# Side-chain replacements in a nanobody against an archaeal target

The target was an archaeal pyridoxamine 5'-phosphate oxidase N-terminal domain-containing protein.

Target sequence: MVKFTPKEIKFLKANEGCRVATSADDNPHISPVTYYFEDGYFYFATDYDTKKYFNLKKNKNIAISVDIYNPGKHKGVVVQGVSTFIEKGSEFKRLYDIFYKNFAWVRAMAWKEGEAPFVKITPKKKASWGIG

Starting nanobody, numbered sequentially along the chain: QVQLVESGGALVQPGGSLRLSCAASGRTISTYPVRWYRQAPGKEREWVAYISGRGRRILYEDSVKGRFTISRDDARNTVYLQMNSLKPEDTAVYYCAAAERVSYDAPLYWGQGTQVTVSS

Predicted structure:
């Protein structure tokens, strides 16, 4: 398992947004997601019937960038890894409770099991800059 | 911006049928998941039905399965709720809601609601 430094962990836990890259058939796609970082893994929710979902069904390779752009103070963590879907069961319920607790927009929508899977990212490579 | 307007609510007798519409304007919602909710007087809003952005996934609350059908007509930018075999306990204000996706803080749009009353 890829290990993050204490400073990288602090940075990842202090942020909630990233850019996710997926691909299928040599066609890349990038989009924003809200993520949750826990025990070296990244999690985000996505909808069925999206480009992200279809790409990851065909190609589990995934990349993310978590960054803050300030001129002269740019910092970030980038990760390449593999994805797995979490669609139901106790792990889904655990993640839904975490997202519900941490994000107001999840509480406002209150979707049901079966509407949206979570994606778990298992890191394989990482890099960072400006973290310390 | 998206504006949603529900219509089709009416007074009907038990066993009757109604078709509710959720018409969107300002932007197409053809890729948006859409949900129907209802709220009876003195009760919390409850989830009723869901249709995914391309319509490939449809879900219903147990109490309405077999009686209600959600569908979408993307050319008309409208989502429907066909309500058959109506019961007094279906009496409520019905709302539709749309959000582009659940993967980030996307705007959540609500309609103003349409009243359904099932009574003899």
């Amino acid at each position: 398992m890829v290990k993050f430094t204490p400073k990288e962990i602090k940075f990842l836990k202090a942020n909630e947004g990233c850019r996710v890259a997926t691909s299928a058939d040599d066609n890349p796609h990038i989009s924003p997601v809200t993520y949750y970082f826990e025990d070296g893994y990244f999690y985000f929710a996505t909808d069925y019937d999206t480009k992200k979902y279809f790409n990851l069904k065909k190609n589990k390779n995934i990349a993310i960038s978590v960054d803050i752009y300030n001129p002269g103070k740019h910092k970030g963590v980038v990760v390449q890894g593999v994805s797995t879907f979490i669609e139901k069961g106790s792990e889904f319920k655990r993640l839904y409770d975490i997202f519900y607790k941490n994000f107001a927009w999840v509480r406002a929508m209150a979707w049901k099991e079966g509407e949206a899977p979570f994606v778990k990212i298992t890191p394989k490579k990482k890099a960072s800059w400006g973290i310390g | 911006q998206v504006q949603l307007v529900e219509s089709g609510g009416a007074l009907v007798q038990p066993g009757g049928s109604l078709r509710l519409s959720c018409a969107a304007s300002g932007r197409t919602i053809s890729t948006y998941p859409v949900r129907w909710y209802r709220q009876a007087p003195g009760k919390e809003r409850e989830w009723v039905a869901y249709i995914s952005g391309r319509g490939r996934r449809i879900l219903y609350e147990d109490s309405v399965k077999g009686r209600f059908t959600i569908s979408r007509d993307d050319a008309r930018n409208t989502v429907y709720l066909q309500m058959n075999s109506l019961k007094p306990e279906d009496t409520a204000v019905y709302y539709c809601a749309a959000a582009e996706r659940v993967s980030y803080d996307a705007p959540l749009y609500w309609g103003q609601g349409t009243q359904v009353t099932v009574s003899s």

All structures and binding changes were computed rather than measured, and reflect how favorably each variant's predicted interface was rated.

## CDR contacts around target Asp47, Trp105 and Glu115

Round 1 applied L59D+D105N to the starting design, the initial reference. Binder Leu59 lay against target Gly114 and Glu115, and binder Asp105 against target Trp105. In the computational screen, the pair was predicted to weaken binding greatly and was discarded. No reliable complex emerged, although a carboxylate at position 59 could plausibly have repelled Glu115.

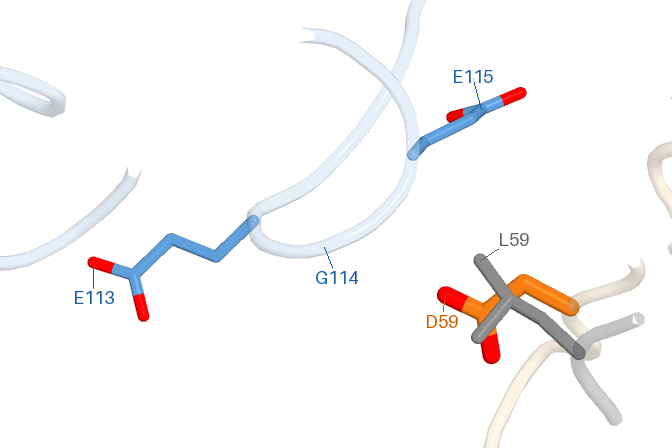
L59D beside target Glu113, Gly114 and Glu115, with the old side chain gray, the new one orange and target residues blue. The close-ups each come from a single predicted structure, whose polar contacts are dashed; the text counts only contacts that most of the models share.

Round 2 tested P33K+D105Y. Binder Pro33 only grazed target Asp47, while Asp105 rested on target Trp105. Taken together, the replacements appeared to favor predicted binding, and the variant became the reference. Lys33 formed a salt bridge with Asp47, and Tyr105 kept the tryptophan contact. Binder Arg56 also paired with target Asp49, though binder Arg35 lost its packing on target Met109. Charge complementarity with the acidic loop, aromatic packing, or both may have helped.

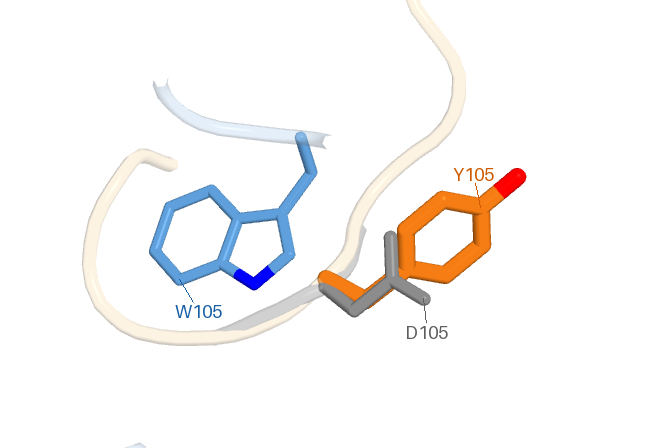
D105Y beside target Trp105.

Round 3 introduced Y50A+E100N, where binder Tyr50 leaned on target Glu115 and Glu100 brushed target Asp47. Modelled affinity stayed about where it was, as did the reference. Ala50 still met Glu115, now also contacted by binder Lys33, and Asn100 had no stable partner. The Arg56 salt bridge was lost. Neither original side chain seemed essential, although opposing effects could have cancelled.

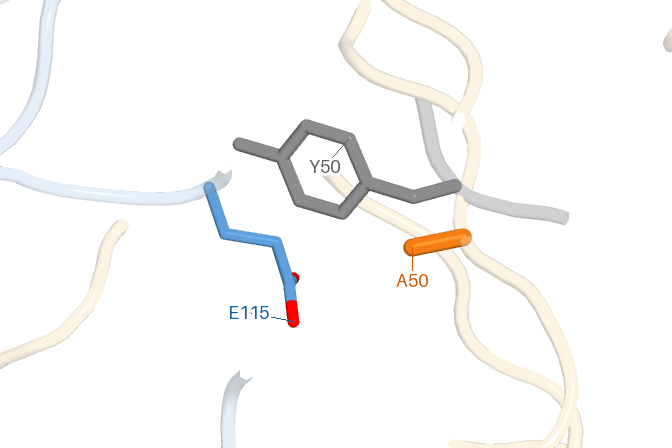
Y50A beside target Glu115.

## The centre of CDR3 and the supporting arginines

Round 4 made V102I+Y104P. Binder Val102 sat among target Ala45, Thr46, Asp47, Met109 and Trp111, its backbone hydrogen-bonded to Asp47, while Tyr104 covered target Pro32 and Val33. The screen predicted stronger binding, and both replacements entered the reference. In a shifted pose, Ile102 kept Asp47, Met109 and Trp111, and both it and Pro104 reached Trp105 on a target helix. Binder Tyr105 took up Pro32, while binder Ser103 lost its contacts with the target strand at Val33 and Thr34. A larger aliphatic group and a stiffer loop may together have improved the hydrophobic fit.

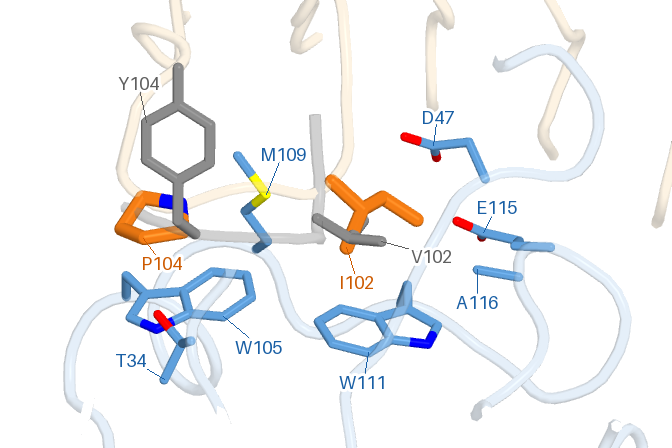
V102I+Y104P with target Thr34, Asp47, Trp105, Met109 and Trp111.

Round 5 examined R101N+S103F. Binder Arg101 lightly touched target Asp47 and Met109, as Ser103 did target Trp105 and Met109. As a pair, they appeared to disfavor modelled binding and were dropped. Asn101 remained peripheral and Phe103 reached target Thr46, but binder Lys33 lost its salt bridge to Asp47, and binder Ile102 left Trp105. Accommodating the ring may have disturbed more useful contacts.

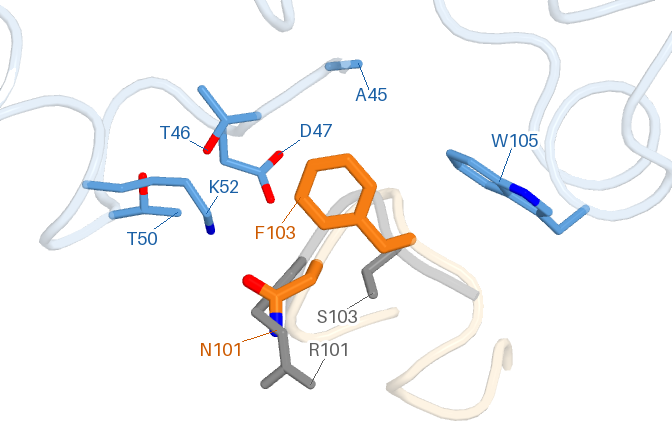
R101N+S103F with target Thr46, Asp47, Thr50 and Trp105.

Round 6 combined R57I+I102F. Binder Arg57 lay on target Tyr48 and hydrogen-bonded to the backbone of target Gly114, while Ile102 nestled among target Asp47, Trp105, Met109 and Trp111. Expected affinity fell sharply, and the reference stood. The nanobody could not be placed with confidence, so crowding by phenylalanine and loss of the arginine's hydrogen bond remained conjectures.

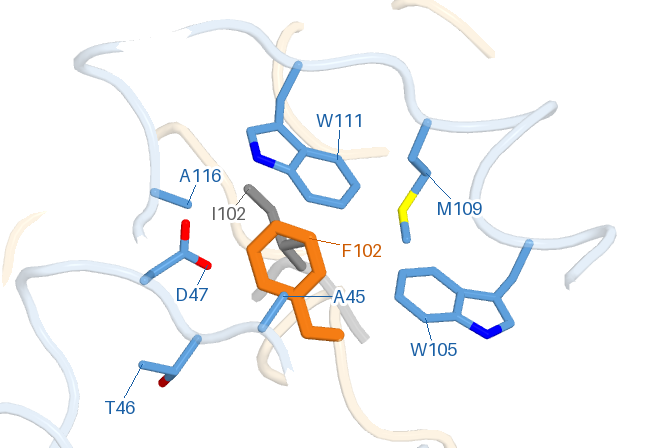
I102F among target Asp47, Trp105, Met109 and Trp111.

Round 7 tried S103W+L108F. Binder Ser103 had little contact, whereas Leu108 rested on target Ala108 and Met109. The combination was predicted to weaken binding and was not kept. Trp103 reached target Pro32 and Val33, and Phe108 held only Met109. Since binder Tyr105 already covered that strand, a second ring there perhaps added too little to offset the lost contact.

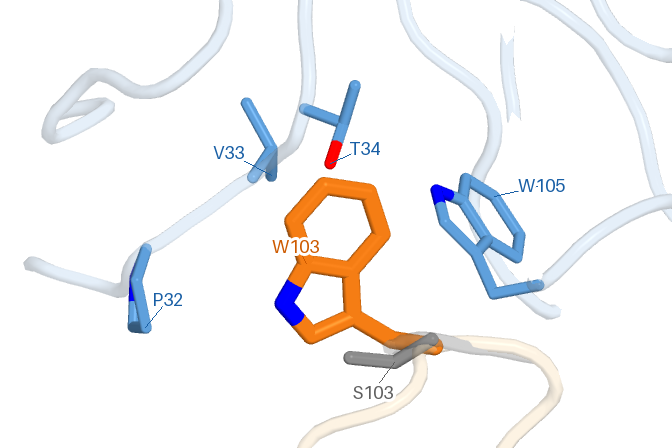
S103W with target Pro32, Val33, Thr34 and Trp105.

Round 8 made R57Q+S103V, changing the binder arginine that spanned target Tyr48 and Gly114 and the serine that skimmed target Trp105 and Met109. Together they appeared strongly unfavorable in the prediction and were set aside. Gln57 preserved the backbone hydrogen bond but not the Tyr48 packing, Val103 gained nothing, and binder Ile102 lost Trp105. Arginine's long, flat-ended side chain may suit the tyrosine ring better than a shorter amide does.

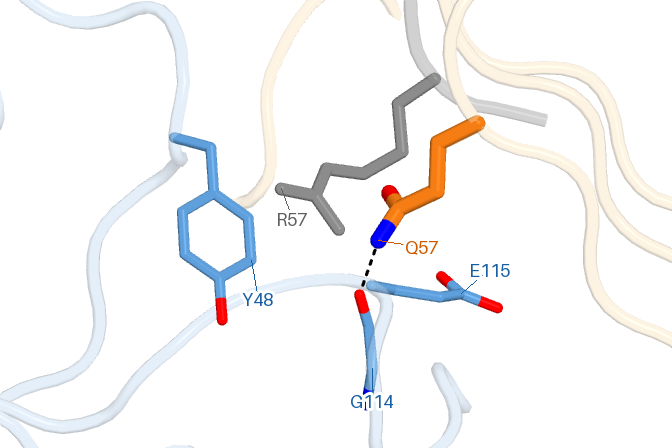
R57Q with target Tyr48, Gly114 and Glu115.

Round 9 tested I102L+Y105D. Binder Ile102 contacted target Asp47, Trp105, Met109 and Trp111, and Tyr105 lay over target Pro32 and Val33. Computed affinity fell, leaving the reference unchanged. The pose moved, Leu102 retained only Asp47 and Trp111, and Asp105 found no lasting partner. Leucine matches isoleucine in size, so branching may have mattered, although removal of the aromatic ring could equally explain the decline.

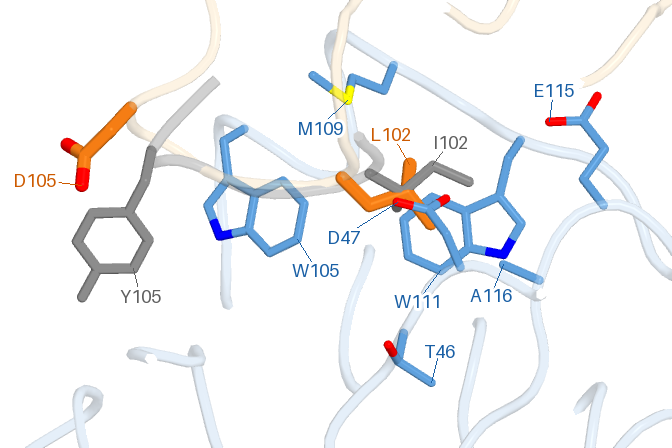
I102L+Y105D with target Asp47, Trp105, Met109 and Trp111.

Round 10 introduced R35H+I102M. Binder Arg35 formed a salt bridge with target Glu115, and Ile102 occupied the target's Trp105, Met109 and Trp111 cluster. The screen predicted much weaker binding, and neither replacement was retained. There was no dependable pose to interpret. Histidine, shorter and mostly neutral, would probably sustain the salt bridge poorly, and flexible methionine might fit less snugly.

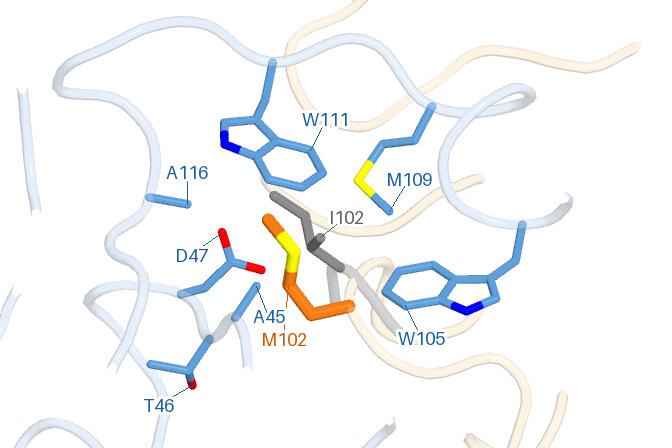
I102M among target Asp47, Trp105, Met109 and Trp111.

Round 11 applied I102Y+Y105W to the same binder isoleucine and to the tyrosine covering target Pro32 and Val33. Jointly, they appeared to disfavor computed binding and were discarded. The binder's new tryptophan kept both strand contacts. Tyr102 hydrogen-bonded to target Glu115 but no longer packed against target Trp105 or Asp47, and binder Arg35 traded its Glu115 salt bridge for a backbone hydrogen bond to target Met109. The hydroxyl may have competed with arginine for the glutamate.

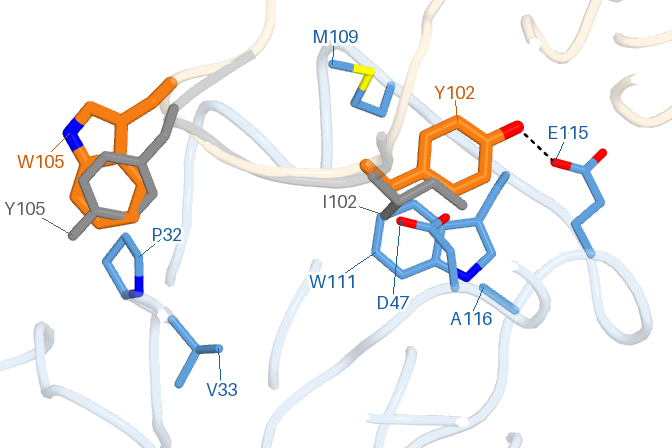
I102Y+Y105W with target Pro32, Val33, Met109, Trp111 and Glu115.

## CDR3 positions on either side of residue 102

Round 12 examined R101S+A106S. Binder Arg101 and Ala106 both grazed target Met109, and Arg101 also brushed target Asp47. Predicted affinity was essentially unchanged, and the reference was kept. Both serines remained marginal, suggesting that these positions tolerated small polar groups. Binder Lys33 lost its salt bridge to Asp47 at no evident cost, so that bridge was probably dispensable.

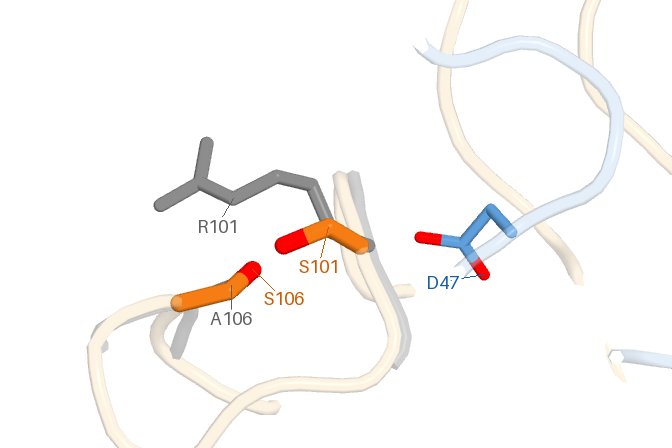
R101S+A106S with target Asp47.

Round 13 combined S103V+A106M. Binder Ser103 skimmed target Trp105 and Met109, and Ala106 only the latter. The pair was predicted to weaken binding and was dropped. Neither new side chain engaged more closely, and binder Leu108 lost target Ala108. The contacts explained little, though added hydrophobic bulk apparently found nothing useful to cover.

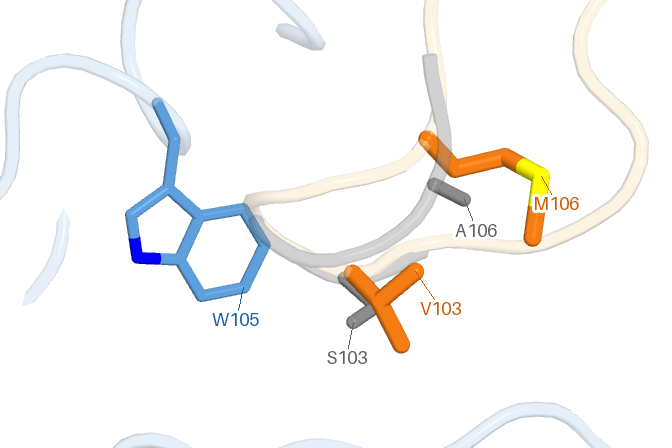
S103V+A106M with target Trp105.

Round 14 tried Y50L+P104I, where binder Tyr50 met target Glu115 and Pro104 met target Trp105. Taken together, these appeared to disfavor modelled binding, and the reference remained. Both contacts survived, while binder Lys33 gave up packing on target Asp47 and engaged Glu115. Because position 50 had seemingly tolerated alanine, loss of proline's backbone constraint was a plausible cause, though it was not isolated.

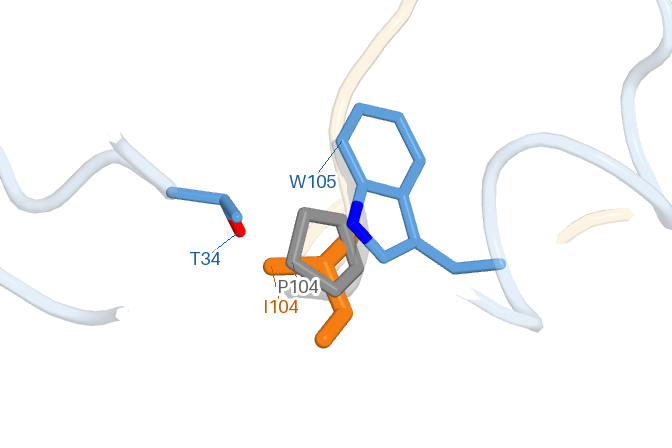
P104I with target Thr34 and Trp105.

## CDR1 and the surface facing the target loops

Round 15 made K33N+L108G. Binder Lys33 lay against target Asp47 and formed salt bridges with it and Asp49, while Leu108 covered target Ala108 and Met109. Modelled affinity rose, and this variant became the reference. Asn33 hydrogen-bonded to Asp47. Gly108 scarcely reached Met109, but binder Ala97 and Trp110 now packed against it, and the hydrogen bond from binder Tyr37 moved from the backbone of Met109 to that of target Ala110. Removing the leucine may have let the methionine settle against the nanobody's body, although either replacement could have contributed.

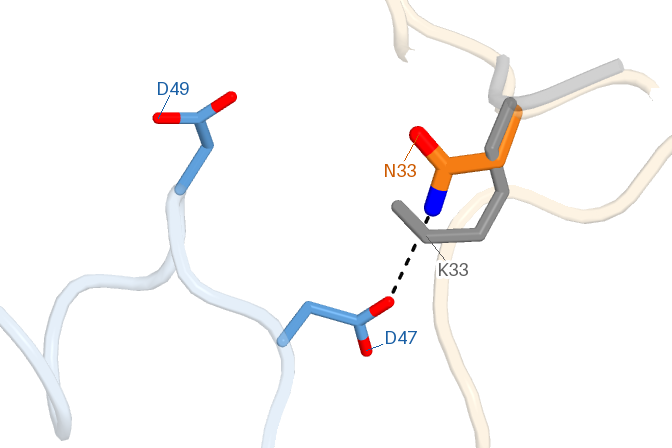
K33N beside target Asp47 and Asp49.

Round 16 tested N33P+P104Y, restoring two starting residues. Binder Asn33 hydrogen-bonded to target Asp47, and Pro104 rested on target Trp105. The screen predicted far weaker binding, so the reference stood. Pro33, lacking a hydrogen-bond donor, hardly touched Asp47. Tyr104 returned to target Pro32 and Val33, and binder Ile102 also lost Trp105. The missing hydrogen bond and the reduced tryptophan packing were both likely costs.

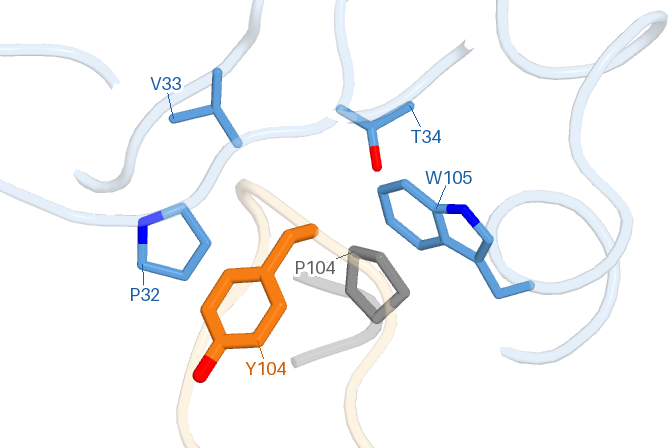
P104Y with target Pro32, Val33, Thr34 and Trp105.

Round 17 introduced R35K+S52L. Binder Arg35 was paired with target Glu115, and Ser52 lay at the edge of target Asp49. In combination, they appeared to disfavor predicted binding severely and were not adopted. No trustworthy pose was obtained. Lysine preserved the charge, so arginine's reach and geometry may have mattered, or leucine may have been ill suited beside an aspartate.

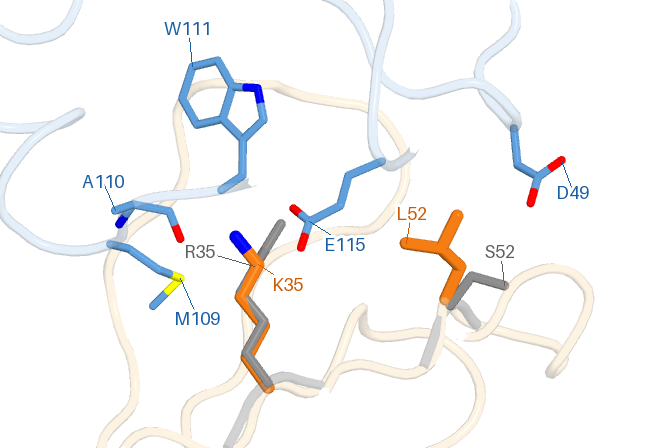
R35K+S52L laid onto the reference pose, with target Asp49, Met109, Trp111 and Glu115.

## The interface as a whole

The best design was that of round 15, which differed from the start by P33N+V102I+Y104P+D105Y+L108G. It was predicted to bind far better than the starting nanobody, and its interface was modelled with moderate confidence.

Final sequence: QVQLVESGGALVQPGGSLRLSCAASGRTISTYNVRWYRQAPGKEREWVAYISGRGRRILYEDSVKGRFTISRDDARNTVYLQMNSLKPEDTAVYYCAAAERISPYAPGYWGQGTQVTVSS

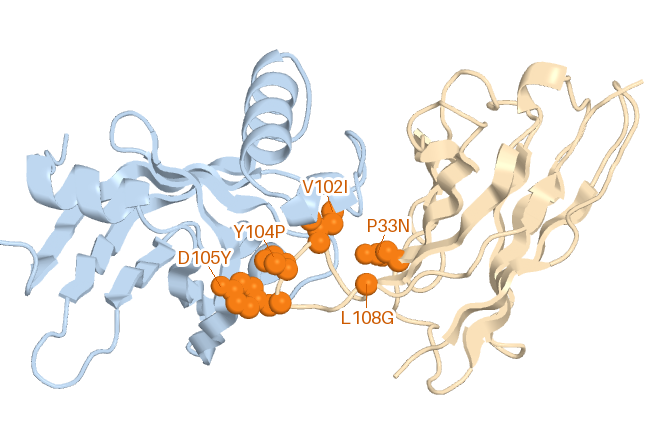
The final complex, with the target pale blue, the binder pale orange and side chains that differ from the start as orange spheres.

The predictions favored a compact hydrophobic CDR3. Binder Ile102 lay against target Trp105 and Trp111 with its backbone bonded to target Asp47, binder Pro104 shared Trp105, and an aromatic residue at binder position 105 covered target Pro32 and Val33. Glycine at binder position 108, with Ala97 and Trp110 receiving target Met109, was favored alongside an asparagine at position 33 that hydrogen-bonded to Asp47.

Around this core, the preferred design held target Glu115 with binder Arg35, Trp47, Tyr50 and Leu59, and laid binder Arg57 on target Tyr48. Binder Arg56 and Glu61 added salt bridges to target Asp49 and Lys112, respectively.

The predictions argued against leucine, methionine or aromatic rings at binder position 102, side chains larger than serine at 103, an acid at 59, and loss of Arg35, Arg57 or Pro104. Because every round changed two residues, each of these single-position preferences remained an inference.